Reshaping an antibody against a Lactobacillales cytoplasmic protein

The surface this antibody Fv covers, on a cytoplasmic protein from Lactobacillales, is mostly helical. It mixes nonpolar side chains with asparagines and is bordered by a charged loop and several strand residues. All structures and binding effects here come from computation, not measurement.

Target: MEKVTVKKRQVIQVEGTGKEKNLAFANALNQIHNRVLKEKDDVIVRIEPLDIQIIRAEQETFTERFLFFFLPRTRADYRVLLDVEVEITLIEMEMIPFVEKRVSDPNGLPIPFSKKKRVHKEAN

Starting design: VH: QVQLQESGPGLVKPSETLSLTCAVSGYSISDGAIWGWIRQPPGKGLEWIGSIIILGITDYNPSLKSRVTISVDTSKNQFSLKLSSVTAADTAVYYCAGHLVNGDPGWNWGQGTLVTVSS VL: QSVLTQPPSVSAAPGQKVTISCSGSSSNIGDYSVSWYQQLPGTAPKRLIYDDDERPSGIPDRFSGSKSGTSATLGITGLQTGDEADYYCGTWEGFFSTVFGGGTKLEIK

Here is the predicted structure of the unmutated complex.
């Protein structure tokens, strides 16, 4: 019988921001599911990250000040742009070989004048 | 308002596997940054067990790493903990927690659940 | 054995102030912001300070935080009997790892 799962490799570019380096990275990686699901009609079984390449990593620094009497504080926001190679396991719905079977209405009653009686179970 | 609620057996026999689930409401775990488990033995301090992001990337406390598995079920908006080969030293209150996107930094804690390891 | 070092206990009278120290290293407090958690008896920890010195909504301004180098400090002024609790510092170390202090028991005498 046919295997219905297909594995594909692709590189997905994602961006994330955060107040910590690790949070920016986590936020970027979390976008992979949304990116893959948005682009597919197929059923996604698994997404496995294979490699991560940092395209850009930025620390955006700024100084907080009061007007004339500063107590300067250095703060940072972090931004990363990643290329993530993933292996996606999916089911291509077009490849599923559905076979038509004509059946009685599951909520219907057997018709008493039918030439051939079959046992029809009422769906409960 | 995000809420996290632990569930699972409160009593586990030695050598068995401790299994807990965290149900998240008021927030999608697919949107959040990092999800984790932290425990506290009676009368002792907090011990981080491990963390996970929805892609399945984990980090574990080195002292527990060989026995710990954390997983995510996005369809149920839940994540879980399994700790194998438990002993009495694993008796603790177990907390699930999360770092949220666009939230203030720091862990947002669940209520905690006591798990006792005893015969 | 906590990665972050806190005093085991502090005590003071109502109305006074205390500070609780938290000492770490360049790989945790030096690289990441510090959070503080209050744990009242029999309850889960709750976030008290985040981002070194910010308060969540609902936390009175008599709670304050600061960080210098690899050390952090929680300050509590105008002590009330309801402040009797365990206090933990926490921060990141590495990618998704979290480290905590051993906790400080605040006693109001």
């Amino acid at each position: 019988m046919e295997k219905v799962t297909v594995k594909k490799r692709q590189v997905i570019q994602v961006e994330g921001t955060g107040k910590e380096k690790n949070l920016a990275f986590a936020n970027a990686l979390n976008q992979i599911h949304n990116r893959v699901l948005k682009e597919k009609d197929d059923v996604i079984v698994r997404i496995e990250p294979l490699d991560i390449q940092i395209i850009r990593a930025e620390q955006e620094t700024f100084t907080e000040r009061f007007l004339f009497f500063f107590l300067p504080r250095t703060r940072a926001d972090y931004r990363v742009l990643l290329d993530v190679e993933v292996e996606i396991t999916l089911i291509e719905m077009e490849m599923i070989p559905f076979v038509e079977k004509r059946v009685s209405d599951p909520n219907g009653l057997p018709i008493p004048f039918s030439k051939k009686k079959r046992v029809h179970k009422e769906a409960n | 308002q995000v809420q996290l609620q632990e569930s699972g057996p409160g009593l586990v026999k030695p050598s068995e596997t401790l299994s807990l689930t965290c149900a998240v409401s008021g927030y999608s775990i697919s949107d959040g940054a990092i999800w984790g488990w932290i425990r506290q033995p009676p009368g002792k301090g907090l011990e981080w067990i491990g963390s996970i992001i929805i892609l399945g990337i984990t980090d574990y406390n080195p002292s527990l790493k060989s026995r710990v598995t954390i997983s995510v079920d996005t369809s149920k908006n839940q994540f879980s903990l399994k700790l194998s080969s438990v002993t009495a030293a694993d008796t603790a209150v177990y907390y699930c927690a999360g770092h949220l996107v666009n939230g203030d930094p720091g862990w947002n804690w669940g209520q905690g659940t006591l798990v006792t390891v005893s015969s | 054995q906590s990665v972050l070092t806190q005093p085991p206990s502090v005590s003071a009278a109502p109305g006074q102030k205390v500070t609780i120290s938290c000492s770490g290293s360049s790989s945790n407090i030096g690289d990441y912001s510090v959070s503080w958690y209050q744990q009242l008896p029999g309850t889960a920890p709750k976030r008290l300070i985040y981002d070194d010195d910010e308060r969540p909504s609902g936390i009175p301004d008599r709670f304050s935080g600061s960080k210098s180098g690899t050390s952090a400090t929680l300050g509590i002024t105008g002590l009330q009997t309801g402040d009797e609790a365990d206090y933990y510092c926490g921060t990141w170390e590495g990618f998704f790892s979290t480290v905590f202090g051993g906790g400080t028991k605040l006693e109001i005498k």

Numbering is sequential along each chain. Antibody residues are marked VH or VL, and unmarked residues are the target's. At the start, CDR-H2 lies against Leu29, Ile32, His33 and Pro49, while VL meets Glu20, Asn22, Phe25, Arg73 and Arg75. This design is the current lead.

Is VH S30I/A33D with VL S33Y expected to increase affinity for the target?

Result: Yes, an increase is expected, and this variant becomes the current lead. In CDR-L1, VL Tyr33 keeps the backbone hydrogen bond to Glu20 and trades serine's other hydrogen bond for packing against Lys19 and Glu20. In CDR-H1, VH position 30 still has no steady contact, and VH Asp33 only grazes Asn30, where alanine made a backbone hydrogen bond. Elsewhere, CDR-H3 gains contacts with Leu23 and Asn27, and VL Asp51 pairs with Lys19. No single change can be credited.

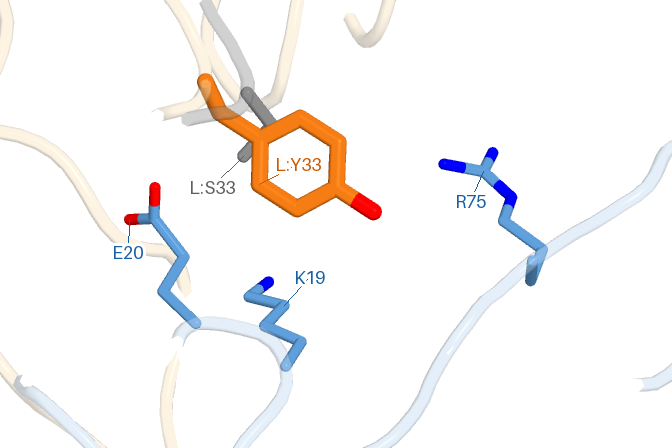
VL S33Y beside Lys19, Glu20 and Arg75, with the old side chain gray, the new one orange and target residues blue. Dashes in these pictures mark polar contacts in a single prediction; only those that persist from model to model count as bonds in the text.

Should VL W92Y be avoided?

Result: Yes, predicted binding drops sharply. In CDR-L3, tryptophan hydrogen-bonds to Glu20 and rests against Asn22 and Leu23, whereas tyrosine keeps only Asn22. The smaller ring probably cannot span this patch.

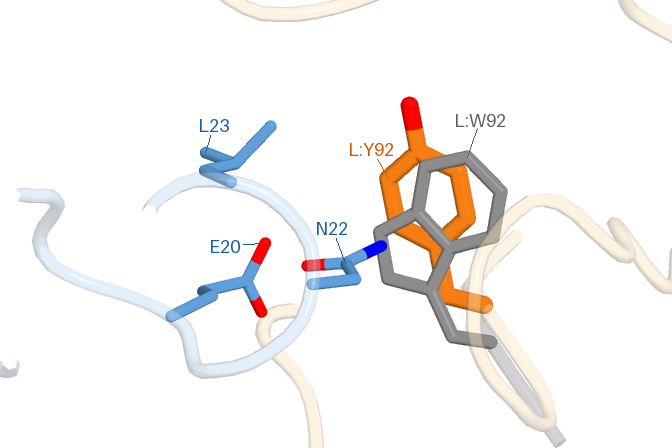
VL W92Y beside target Glu20, Asn22 and Leu23.

How does VH I53F/L55F with VL Y33S compare with the current lead in affinity?

Result: It is predicted to fall far short. The changes enlarge CDR-H2 residues that cover Leu29, Ile32, Ile47 and Pro49, and remove the ring lying on Lys19 and Glu20. Crowding is plausible, but the variant cannot be placed reliably, so its contacts are unknown.

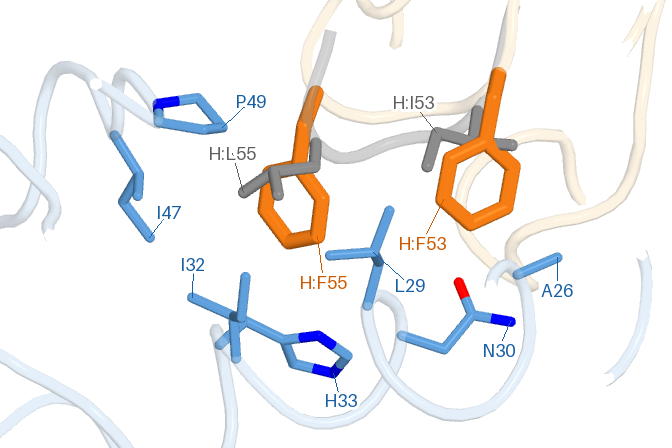
VH I53F/L55F near target Leu29, Ile32, Ile47 and Pro49.

Is VH G103V expected to raise affinity?

Result: No; essentially no change is expected, and the current lead stays. Neither glycine nor valine at this CDR-H3 position touches the target steadily. Contacts shift elsewhere, including a hydrogen bond gained at Asn34 and one lost at Asn27.

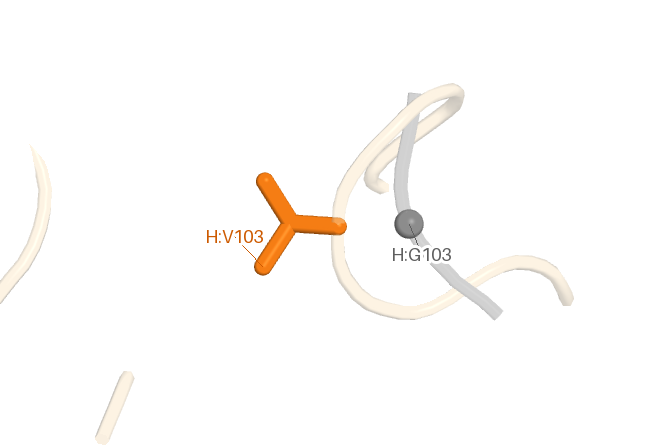
VH G103V, with no target residue close enough to draw.

Should a designer avoid VH G32T?

Result: Yes, modelled binding drops. Threonine in CDR-H1 presses against Asn30, which glycine only brushes, but VH Ile34 loses Ala26, VH Leu55 loses Leu29 and VH Val101 loses Asn27. Despite gains elsewhere, the added bulk may unsettle the fit along the helix.

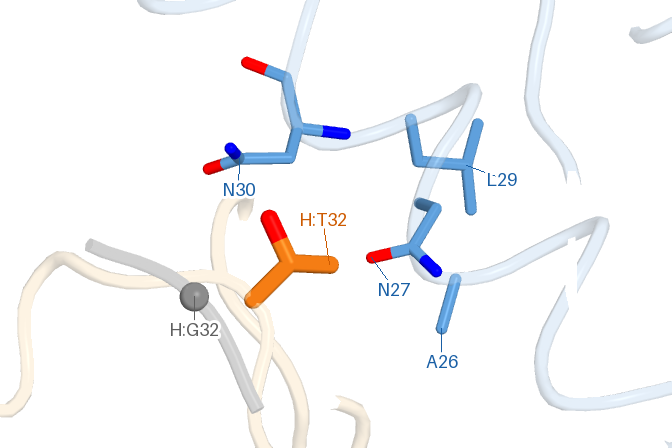
VH G32T beside target Ala26, Asn27, Leu29 and Asn30.

How does the affinity of VH I53T with VL D51E/F95M compare with the current lead's?

Result: It falls far short in the prediction, with no dependable pose. In the current lead, VH Ile53 meets Leu29, VL Asp51 pairs with Lys19, and VL Phe95 lies against Phe25 while its backbone bonds to Asn22. Lost nonpolar packing may matter, but the changes cannot be separated.

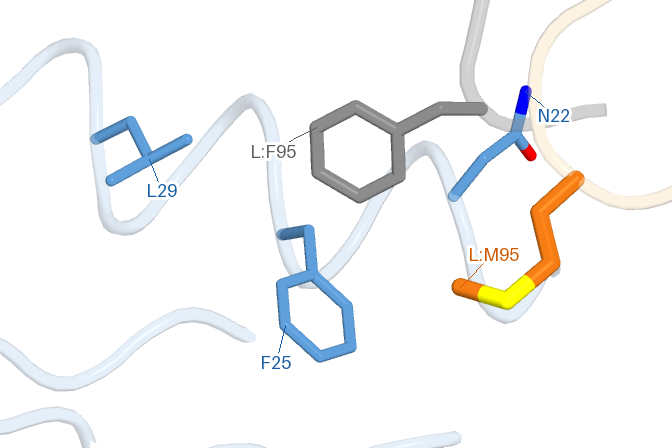
VL F95M, laid onto the earlier design's pose, near target Asn22, Phe25 and Leu29.

Is VL D51F expected to strengthen binding?

Result: No; a decrease is expected. In CDR-L2, aspartate's salt bridge to Lys19 gives way to phenylalanine packing against the same lysine. A large nonpolar ring may suit this charged edge poorly.

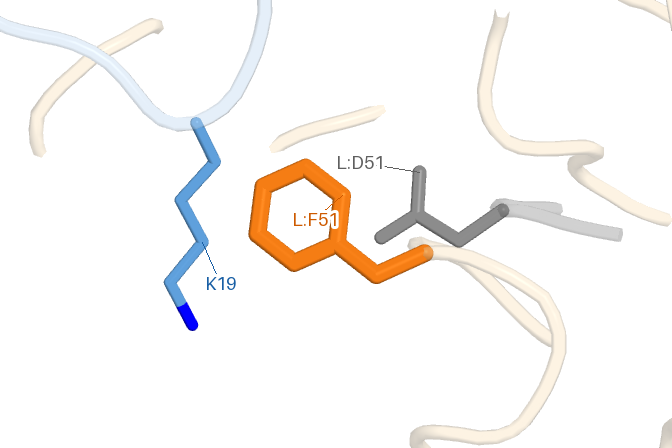
VL D51F beside target Lys19.

Should VH I34V/L55F with VL F96L be avoided?

Result: Yes, computed binding drops. VH Val34 only skims Ala26, where isoleucine fits closely. VH Phe55 keeps Ile32 and Ile47 but exchanges Leu29 and Pro49 for Asn30 and His33, while VL position 96 stays in light contact. A looser nonpolar fit is possible, though no change is isolated.

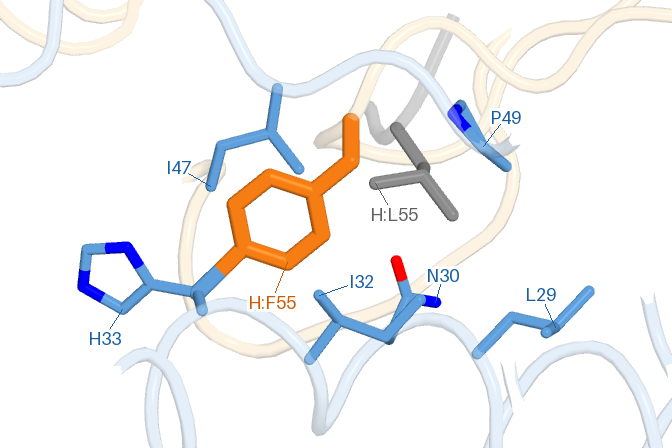
VH L55F among target Leu29, Asn30, Ile32, His33, Ile47 and Pro49.

Where does VH L55N stand against the current lead in affinity?

Result: It is predicted to fall far below it, and no trustworthy pose emerges. Leucine sits among Leu29, Ile32, Ile47 and Pro49. Asparagine is similar in size but polar, which suggests that this patch needs a hydrophobic partner.

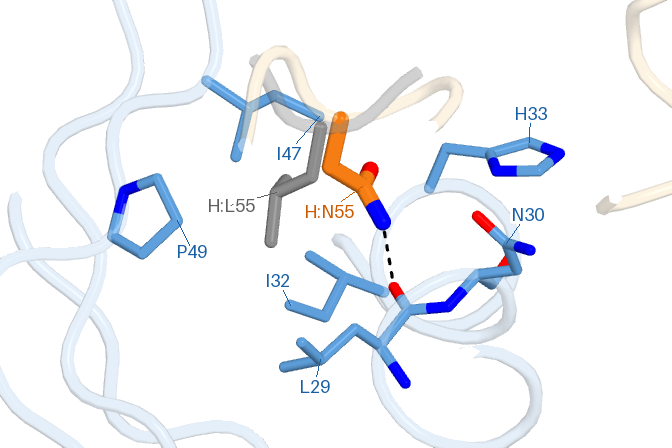
VH L55N near target Leu29, Ile32, Ile47 and Pro49.

Is VH H99Y expected to increase affinity?

Result: Yes, an increase is expected, and the change joins the current lead. Both rings at this CDR-H3 position lie against Leu23, and VL Trp92 loses its hydrogen bond to Glu20. The larger tyrosine may cover the leucine better, but the contacts alone do not explain the gain.

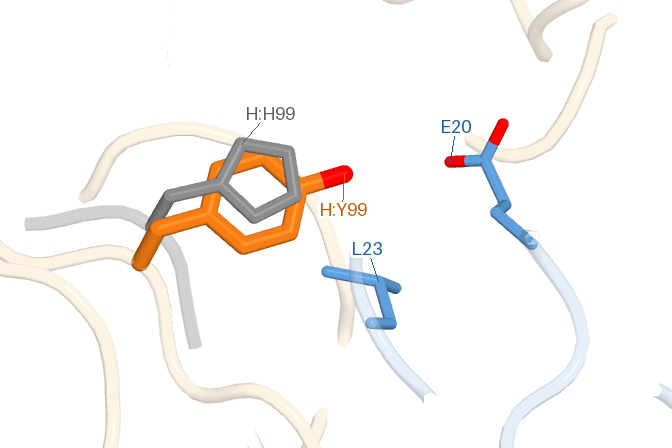
VH H99Y beside target Glu20 and Leu23.

Is VH D33N with VL F95H/F96I a combination to avoid?

Result: Yes, predicted binding drops steeply, and the variant finds no reliable placement. In the current lead, the VH Asp33 backbone bonds to Asn30, VL Phe95 meets Asn22 and Phe25, and VL Phe96 brushes Asn22 and Ala26. A more polar histidine facing Phe25 is one possible cause among the three changes.

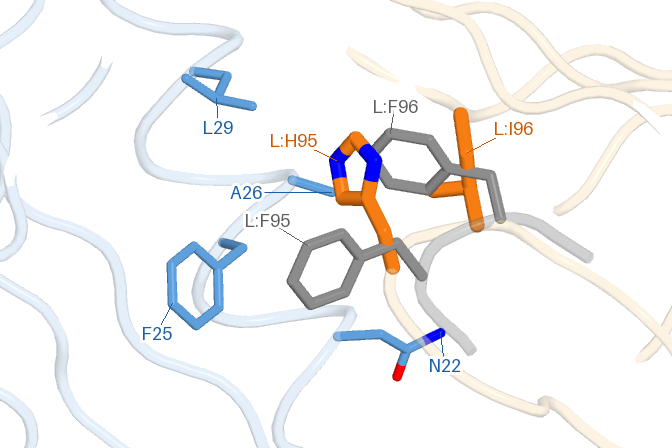
VL F95H/F96I near target Asn22, Phe25, Ala26 and Leu29.

How does VH I54L/L55I/P105H compare with the current lead in affinity?

Result: It is predicted to outperform the current lead and takes its place. VH Leu54 keeps His33 and adds a backbone hydrogen bond to Asn30. VH Ile55 retains Ile32 and Pro49, giving up Leu29 for His33 and Ile47. In CDR-H3, VH His105 settles against Lys19 and Leu23, where proline scarcely reaches Lys19. Together these gains may outweigh the loss of the salt bridge between VL Asp51 and Lys19.

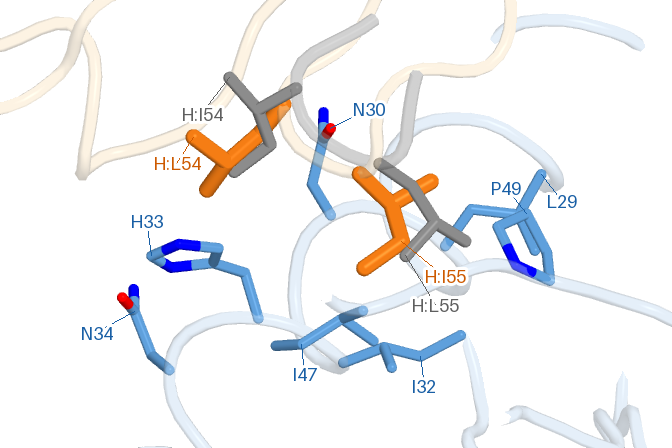
VH I54L/L55I near target Asn30, Ile32, His33, Ile47 and Pro49.

Is VL D51E alone expected to raise affinity?

Result: No; about the same affinity is expected, so aspartate stays. Here it only grazes Arg75, while the longer glutamate restores the salt bridge to Lys19. That pairing apparently adds little in this design, perhaps because water competes for both charges.

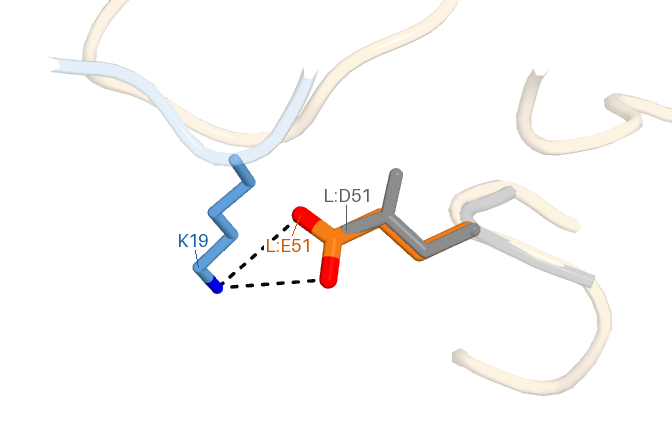
VL D51E beside target Lys19.

Should VH I34F/L54G with VL W92S be avoided?

Result: Yes, modelled binding drops greatly. VH Phe34 reaches Leu23 as well as Ala26, but VH Gly54 lets go of Asn30 and His33, and VL Ser92 offers a hydrogen bond to Asn22 in place of tryptophan's packing. VH Tyr99 also loses Leu23, and CDR-H1 loses its backbone bonds to Asn30 and Asn34. Removing two large side chains probably costs more than the new ring supplies.

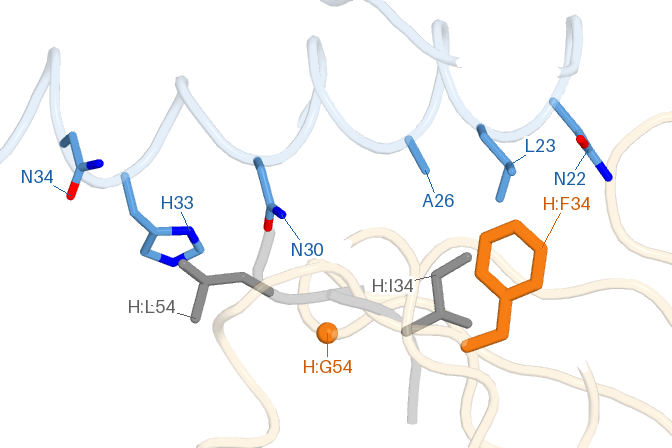
VH I34F/L54G near target Leu23, Ala26, Asn30 and His33.

How does VH I53L/I57R with VL D31Q fare against the current lead in affinity?

Result: It is predicted to fall far short, with no pose firm enough to interpret. In the current lead, VH Ile53 and VH Ile57 rest on Leu29 and Pro49 respectively, while VL Asp31 in CDR-L1 lightly touches Glu20 and Lys21. A charged arginine beside nonpolar Pro49 may be costly, but either other change could contribute.

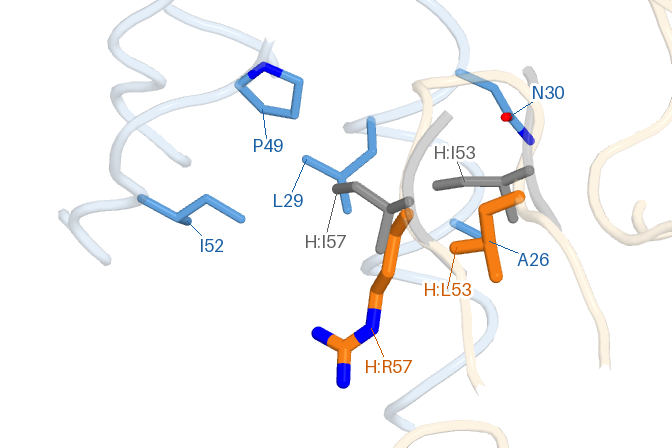
VH I53L/I57R, laid onto the earlier design's pose, near target Ala26, Leu29, Pro49 and Ile52.

The best design overall carries VH S30I/A33D/I54L/L55I/H99Y/P105H and VL S33Y. It is predicted to bind far better than the start, with moderate confidence in its modelled interface.

Final design: VH: QVQLQESGPGLVKPSETLSLTCAVSGYSIIDGDIWGWIRQPPGKGLEWIGSIILIGITDYNPSLKSRVTISVDTSKNQFSLKLSSVTAADTAVYYCAGYLVNGDHGWNWGQGTLVTVSS VL: QSVLTQPPSVSAAPGQKVTISCSGSSSNIGDYYVSWYQQLPGTAPKRLIYDDDERPSGIPDRFSGSKSGTSATLGITGLQTGDEADYYCGTWEGFFSTVFGGGTKLEIK

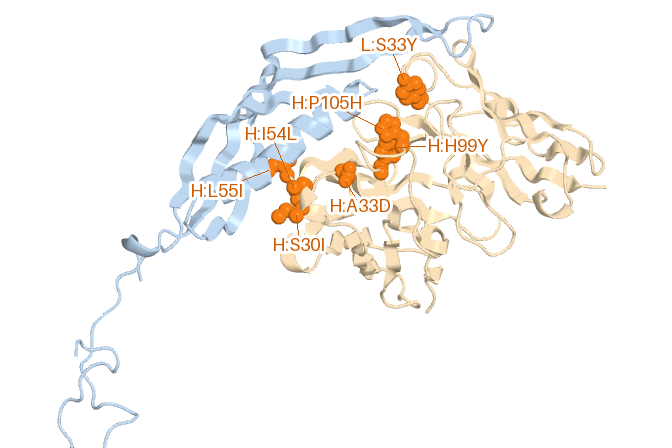
The whole final complex, with the target pale blue, the binder pale orange and side chains that differ from the start as orange spheres.

The predictions favor aliphatic side chains at VH 53, 54, 55 and 57, covering Leu29, Ile32, His33, Ile47 and Pro49. The clearest case is VH 55, where leucine or isoleucine appears in every lead. Around Asn22 and Leu23 they favor large aromatics, with single changes supporting tryptophan at VL 92 and tyrosine at VH 99. Support for VL Phe95 on Phe25, VL Tyr33 on Lys19 and Glu20, and VH His105 on Lys19 and Leu23 comes only from combined changes. Backbone hydrogen bonds to Glu20, Asn22, Asn30 and Asn34 frame this packing, along with untested salt bridges from VL Asp53 to Arg73 and Arg75.

The predictions disfavor polar asparagine at VH 55, a smaller side chain at VL 92, threonine in place of VH Gly32, and phenylalanine at VL 51, where either acidic residue serves. Every combination that alters VH Ile53 or VL Phe95 also fares much worse, so both are prudent to keep.